# A nanobody against CyaY

The target is the iron-sulfur cluster assembly protein CyaY from a Betaproteobacteria bacterium.

Target sequence: MPKSVAPMIEESAFIALTDRVLDTIGAALDASESDLDWSENDGVLTIECADGSRIIVNRHMPNRELWVAAKSGGFHFRAEGGAWRDTKSGEELATALERLLQTQGGVVVHLPPLPVGKST

Starting nanobody, numbered sequentially along the chain: EVQLLESGGGEVQPGGSLRLSCAASGFTVSSAFMHWYRQAPGKQREWVSTIFTDGFIRYAESVKGRFTISRDNAKNTLYLQMSSLRAEDTAVYYCARTGSSGRGRAVWGQGTLVTVKP

Computed backbone of the complex, before any changes:
Amino acid sequence: MPKSVAPMIEESAFIALTDRVLDTIGAALDASESDLDWSENDGVLTIECADGSRIIVNRHMPNRELWVAAKSGGFHFRAEGGAWRDTKSGEELATALERLLQTQGGVVVHLPPLPVGKST
Amino acid sequence: EVQLLESGGGEVQPGGSLRLSCAASGFTVSSAFMHWYRQAPGKQREWVSTIFTDGFIRYAESVKGRFTISRDNAKNTLYLQMSSLRAEDTAVYYCARTGSSGRGRAVWGQGTLVTVKP
Repeated sequence: MPKSVAPMIEESAFIALTDRVLDTIGAALDASESDLDWSENDGVLTIECADGSRIIVNRHMPNRELWVAAKSGGFHFRAEGGAWRDTKSGEELATALERLLQTQGGVVVHLPPLPVGKST
Repeated sequence: EVQLLESGGGEVQPGGSLRLSCAASGFTVSSAFMHWYRQAPGKQREWVSTIFTDGFIRYAESVKGRFTISRDNAKNTLYLQMSSLRAEDTAVYYCARTGSSGRGRAVWGQGTLVTVKP
């Protein structure tokens, strides 16, 4: 018998969860005093870096992932085991974003724990 | 115009309690993501707690079990009930609105000072 496929999170619940994640990132950017410009529209958060480049965090509905595009590359994150994990490296999303903000954005931003589900 | 006004700060002994209020105008607190942040001298602002529009609540690990966020829709006010206060809780506390209707910047209040005397 083939193994059963784990059910994907419902579309509306994934939208609500990822809206909370993107809001959390945006609020932390504002709190950082680094004065980075950012915007969010329909599941796409765009961070403007001082050198004119961007860090983009977007919802990828088909895969139920959050995707990050930066100068250094593209990264895909999936919520599992109580954290958003890079599907290749296992790096946690807030850790990855703090690293990218430092290396590409030139700023130190402390991100709070990102929502991963109903608890925490 | 969207405005937030914090109050309720003051001096307190270790182990004491305070209740902070954030009176909102220009929007309904239940229609927005509402946050408490704090900033100790020489540090960046630190996230404390969030209540989302659907009532889902999150806390920073350092305050979990001691602080309670809530809102009163009739008074259009966000609260932070703080108990078992410690010296490390000394900070200016800010409320913030995000997530309800716009993009970009959070709206912040002016802050209210909490001092826990050693």

All structures and outcomes here come from computed predictions, not from measurement.

Step 1. T98->H replaces a threonine in the binder's CDR3 that hydrogen-bonds to target D23. Here's my read on this swap: probably a large loss in predicted affinity. No reliable bound arrangement emerges, so the contacts offer no explanation, though the ring may be too bulky for the site. The starting design stays.

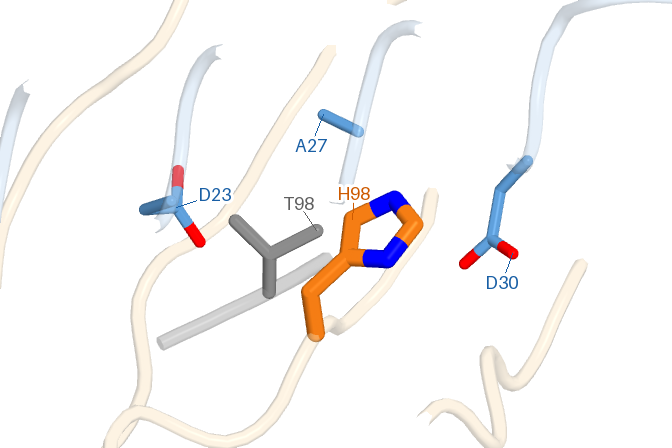
T98->H beside target D23, A27 and D30, with the old side chain gray, the new one orange and target residues blue. Only one of the repeated predictions is pictured each time, with dashes for its possible hydrogen bonds; only those that persist from model to model count as bonds in the text.

Step 2. R58->M changes a CDR2 arginine that hydrogen-bonds to the backbone of target P113 and rests against P115. The R58->M variant gains predicted affinity and becomes the best design so far. Methionine lies against both prolines, whose nonpolar rings plausibly suit a flexible, uncharged chain. Elsewhere, binder F33 meets target R20 and binder F52 meets target P115, while binder H35 loses its hydrogen bond to target D23.

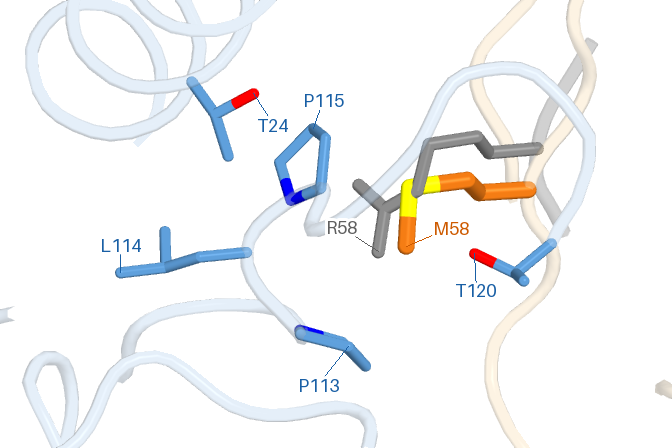
R58->M with target P113, L114 and P115.

Step 3. F56->Q and A106->R come together. Binder F56 lies against target K118, S119 and T120, while binder A106 touches target D30 and bonds to it through its own backbone. As a variant of the best design so far, the pair is predicted to be a much weaker binder and is dropped. The complex cannot be placed with confidence, and neither swap can be blamed alone.

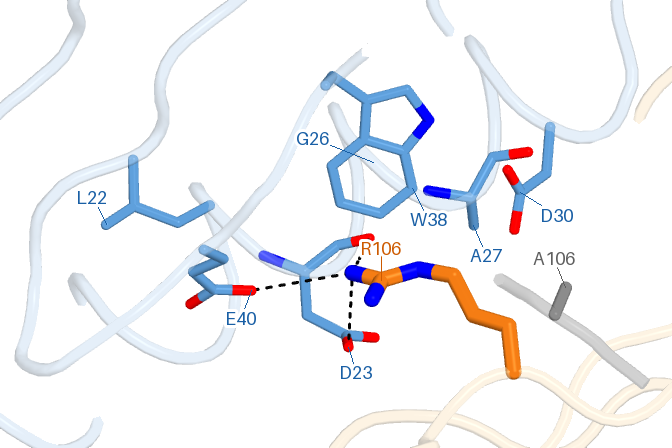
A106->R with target residues including A27, D30 and W38.

Step 4. G99->Y puts a large aromatic ring on a CDR3 position that only grazes target D23. As a result, much predicted affinity is lost, and glycine stays. Tyrosine also only grazes D23, so its bulk buys no new interaction, but the contacts do not explain so large a fall.

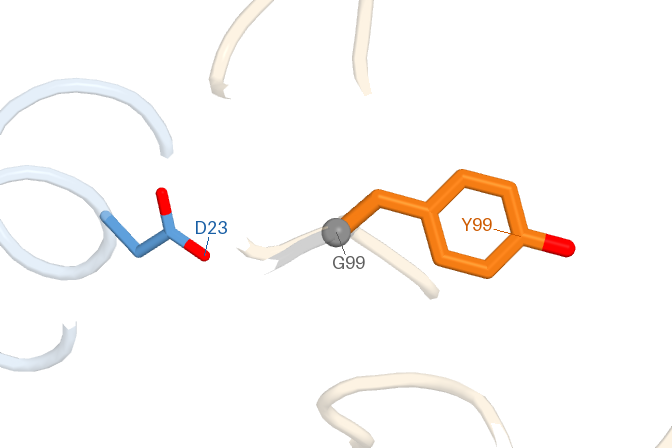
G99->Y beside target D23.

Step 5. M58->D replaces the methionine lying on target P113 and P115 with a short, acidic side chain. My read on this swap: probably a loss in predicted affinity, so methionine stays. Aspartate scarcely reaches P113, although binder H35 regains its bond to target D23. The likely cost is the lost nonpolar cover over the prolines.

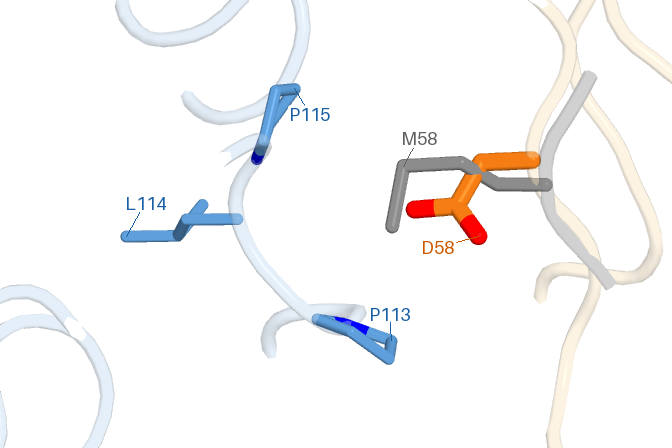
M58->D with target P113, L114 and P115.

Step 6. R105->P removes a CDR3 arginine that forms a salt bridge with target D30 and leans on both D30 and W38. The variant loses a great deal of predicted affinity and is set aside. Proline makes only glancing contact with either residue. Losing the charge pair probably matters, and proline's rigid backbone may also distort the loop.

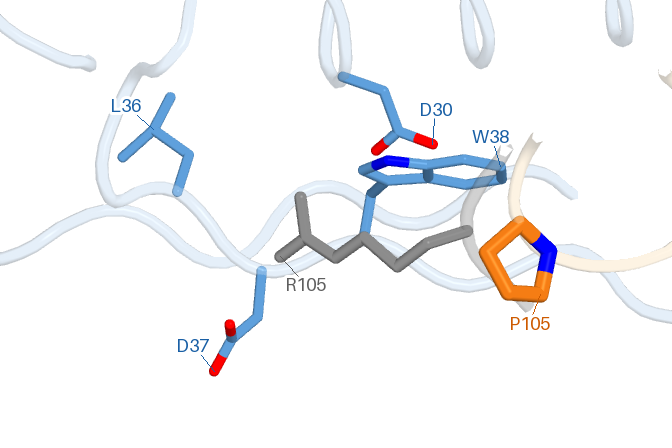
R105->P with target D30, L36, D37 and W38.

Step 7. M58->W is combined with T98->H. Binder M58 covers target P113 and P115, while binder T98 bonds to target D23 and touches A27. This double variant is a weaker binder in the prediction and is not kept. Tryptophan bonds to the backbone of target P113 and spreads over P113, L114, P115 and T120, and histidine meets target A27 and W38. Other contacts appear too, but binder F33, F52 and R105 lose their packing against target R20, P115 and D30, respectively. The larger rings may win their contacts at the expense of more useful ones.

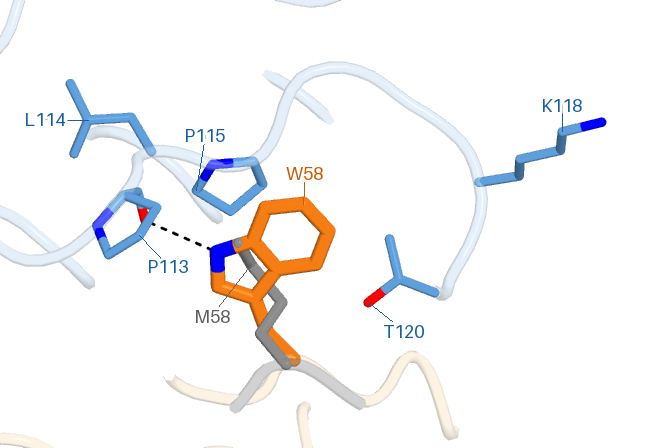
M58->W with target P113, L114, P115 and T120.

Step 8. T98->G removes the side chain that bonds to target D23 and touches A27. As a result, predicted affinity is gained, and the swap is carried forward. Glycine hardly contacts D23, but binder H35 now bonds to D23 and rests on A27, taking over both roles. A small residue probably leaves room for H35, which fits the poor showing of both variants with histidine at 98.

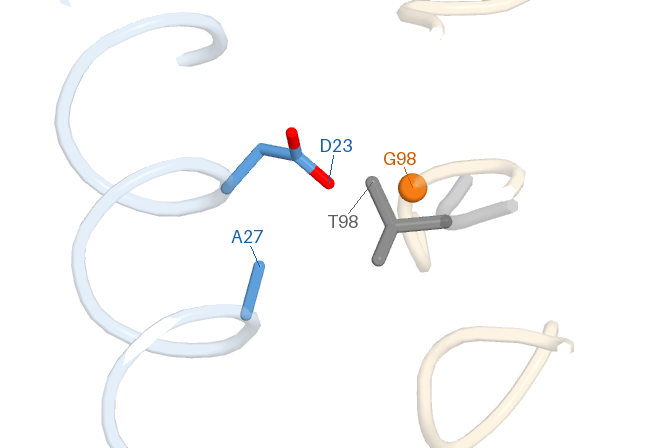
T98->G beside target D23 and A27.

Step 9. F52->I exchanges a CDR2 ring that contacts target R20 and P115 for a branched aliphatic chain. My read: probably a large loss in predicted affinity, so phenylalanine stays. No dependable complex is modelled. Hydrophobicity alone seems insufficient here, perhaps because a flat ring fits against arginine and proline in a way isoleucine cannot.

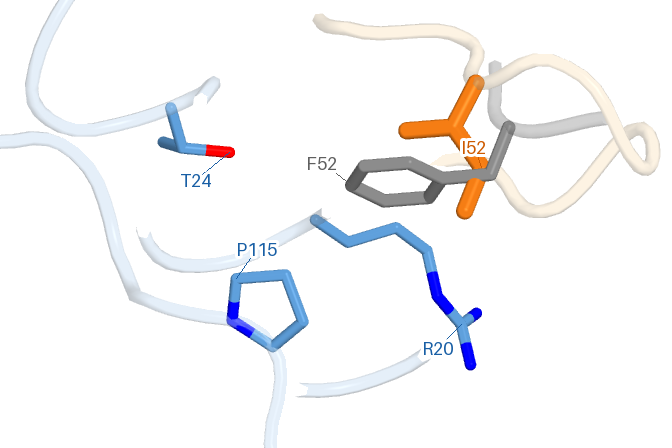
F52->I with target R20, T24 and P115.

Step 10. S101->H alters a CDR3 serine that bonds through its backbone to target E40 and also bonds to the backbone of target D42. The variant roughly keeps its predicted affinity and is not adopted. Histidine instead touches and hydrogen-bonds to target D19, while the backbone of binder S100 gains a bond to target D23. One set of polar contacts appears to substitute for another.

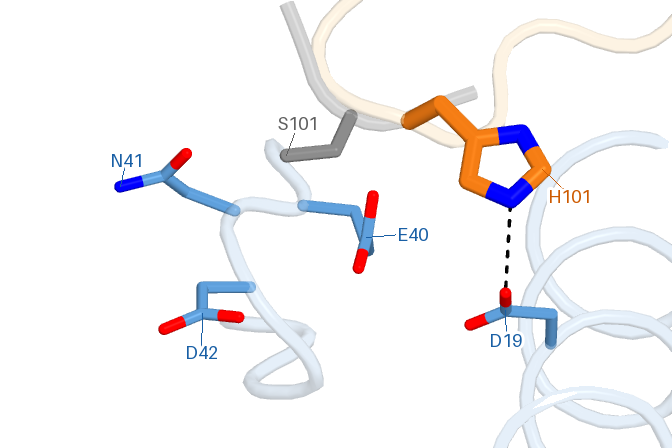
S101->H with target D19, E40, N41 and D42.

Step 11. F33->Y adds a hydroxyl to the CDR1 ring lying against target D19, R20 and D23. The variant is predicted to bind about as well as the best design so far, which stands. Tyrosine keeps those contacts and adds a hydrogen bond to D19, which may only repay the cost of taking the partners out of water.

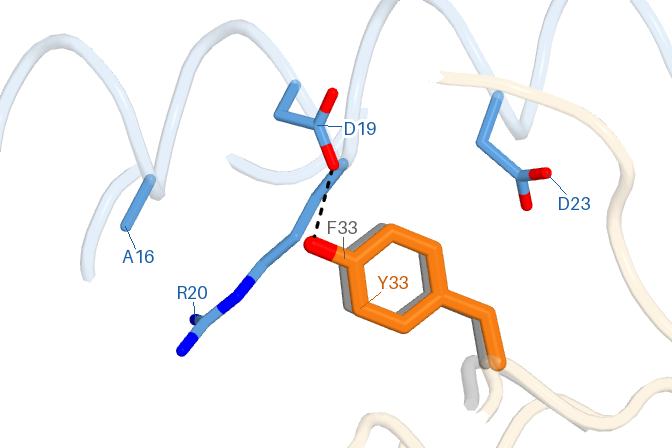
F33->Y with target A16, D19, R20 and D23.

Step 12. S100->P replaces a CDR3 serine that just brushes target E40. As a result, predicted affinity is neither clearly gained nor lost, and serine stays. Proline makes no lasting contact with the target, suggesting that this side chain contributes little in this design.

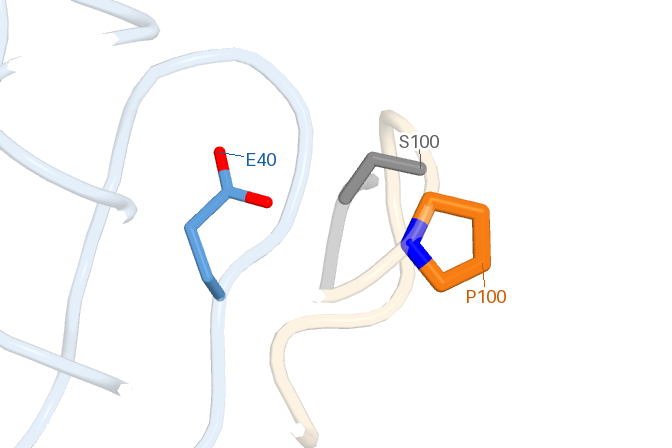
S100->P near target E40.

Step 13. S101->H returns alongside R105->K. Binder S101 bonds to target E40 and D42, while binder R105 forms salt bridges with target D30 and D37 and rests on W38. My read on the pair: probably no real difference in predicted affinity, and neither is kept. Histidine again turns to target D19, lysine retains only the D30 salt bridge, and binder G102 gains a backbone bond with target E40. Set beside the proline result, this suggests that a positive charge near D30 matters more than arginine itself.

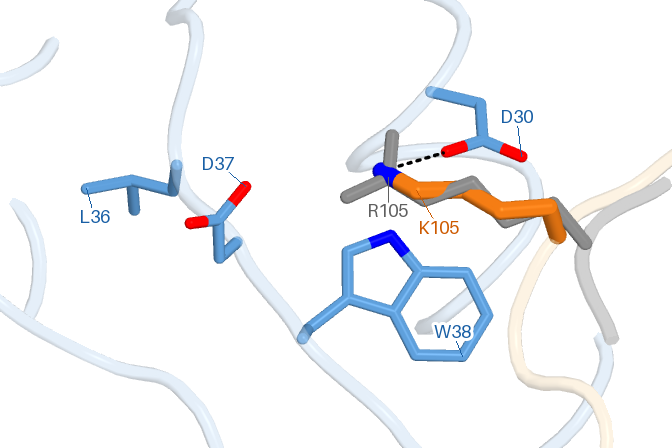
R105->K with target D30, L36, D37 and W38.

Step 14. G99->E and S100->T change neighbors in CDR3, where the glycine backbone bonds to target D23 and the serine skims target E40. The double variant keeps about the same predicted affinity and is not carried forward. Glutamate preserves the backbone bond, threonine finds no steady partner, and binder R105 slips off target W38. Position 99 can apparently accept a side chain, at least with glycine at 98.

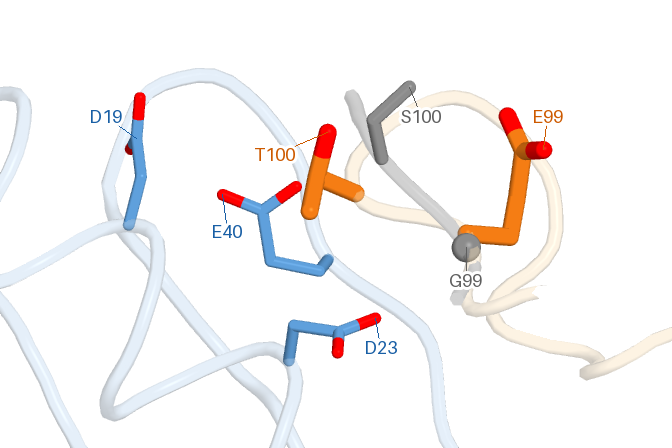
G99->E and S100->T with target D19, D23 and E40.

Step 15. F33->G and F52->D remove two binder rings, the first lying on target D19, R20 and D23, the second on target R20 and P115. Against the best design so far, this variant is predicted to be a far weaker binder and is discarded. It yields no trustworthy bound structure. Loss of the aromatic cover around R20 is a plausible cause, though the two effects cannot be separated.

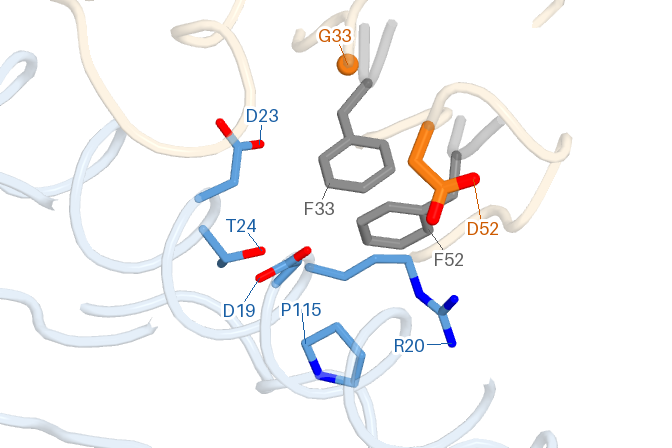
F33->G and F52->D with target D19, R20, D23 and P115.

Step 16. F56->S is paired with G99->H. Binder F56 by now only grazes target R20 and G117, and the backbone of binder G99 bonds to target D23. As a result of these swaps, predicted affinity is gained, and both are kept. Serine makes only faint contact with R20. Histidine keeps the backbone bond, settles against target D23 and W38, and hydrogen-bonds to E40. Binder Y37 also gains contact with target A27, and binder S100 with target D23. The histidine contacts offer a plausible reason, but neither swap is tested alone. Tyrosine at 99 was tried with threonine at 98, so its different outcome could reflect either the ring or its neighbor.

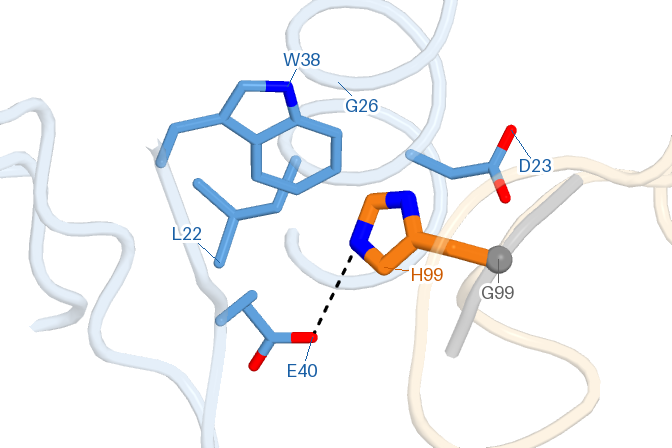
G99->H with target residues including D23, W38 and E40.

The best design overall carries F56->S, R58->M, T98->G and G99->H. Its interface is modelled with confidence, and it is predicted to bind far better than the starting nanobody.

Final sequence: EVQLLESGGGEVQPGGSLRLSCAASGFTVSSAFMHWYRQAPGKQREWVSTIFTDGSIMYAESVKGRFTISRDNAKNTLYLQMSSLRAEDTAVYYCARGHSSGRGRAVWGQGTLVTVKP

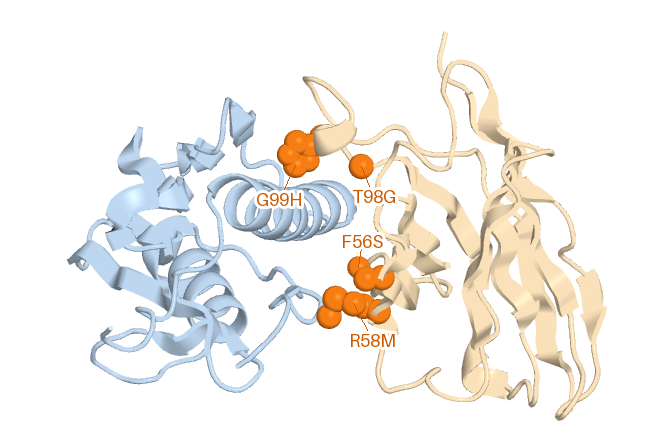
The final complex, with the target pale blue, the binder pale orange and the side chains that differ from the start as orange spheres.

The predictions favor a binder that covers the target helix from D19 to A31 and the nearby loop from P112 to P115. Aromatic rings at binder 33 and 52 lie against target R20, which also pairs with binder D54. Phenylalanine or tyrosine serves at 33, and methionine is the best residue tried at 58 for the loop's prolines. The binder's framework contributes as well, though it was never varied: Y37, R45 and W108 meet target A31, and W47 covers target P112 and P113.

In CDR3, the predictions favor glycine at 98, which appears to let binder H35 reach target D23, and a positive side chain at 105 facing target D30. Histidine at 99 is favored in combination with serine at 56, while positions 100 and 101 tolerate the changes tried. The swaps to avoid are histidine at 98, aspartate at 58, proline at 105, loss of the ring at 52, tyrosine at 99 beside T98, and the pairing of Q56 with R106.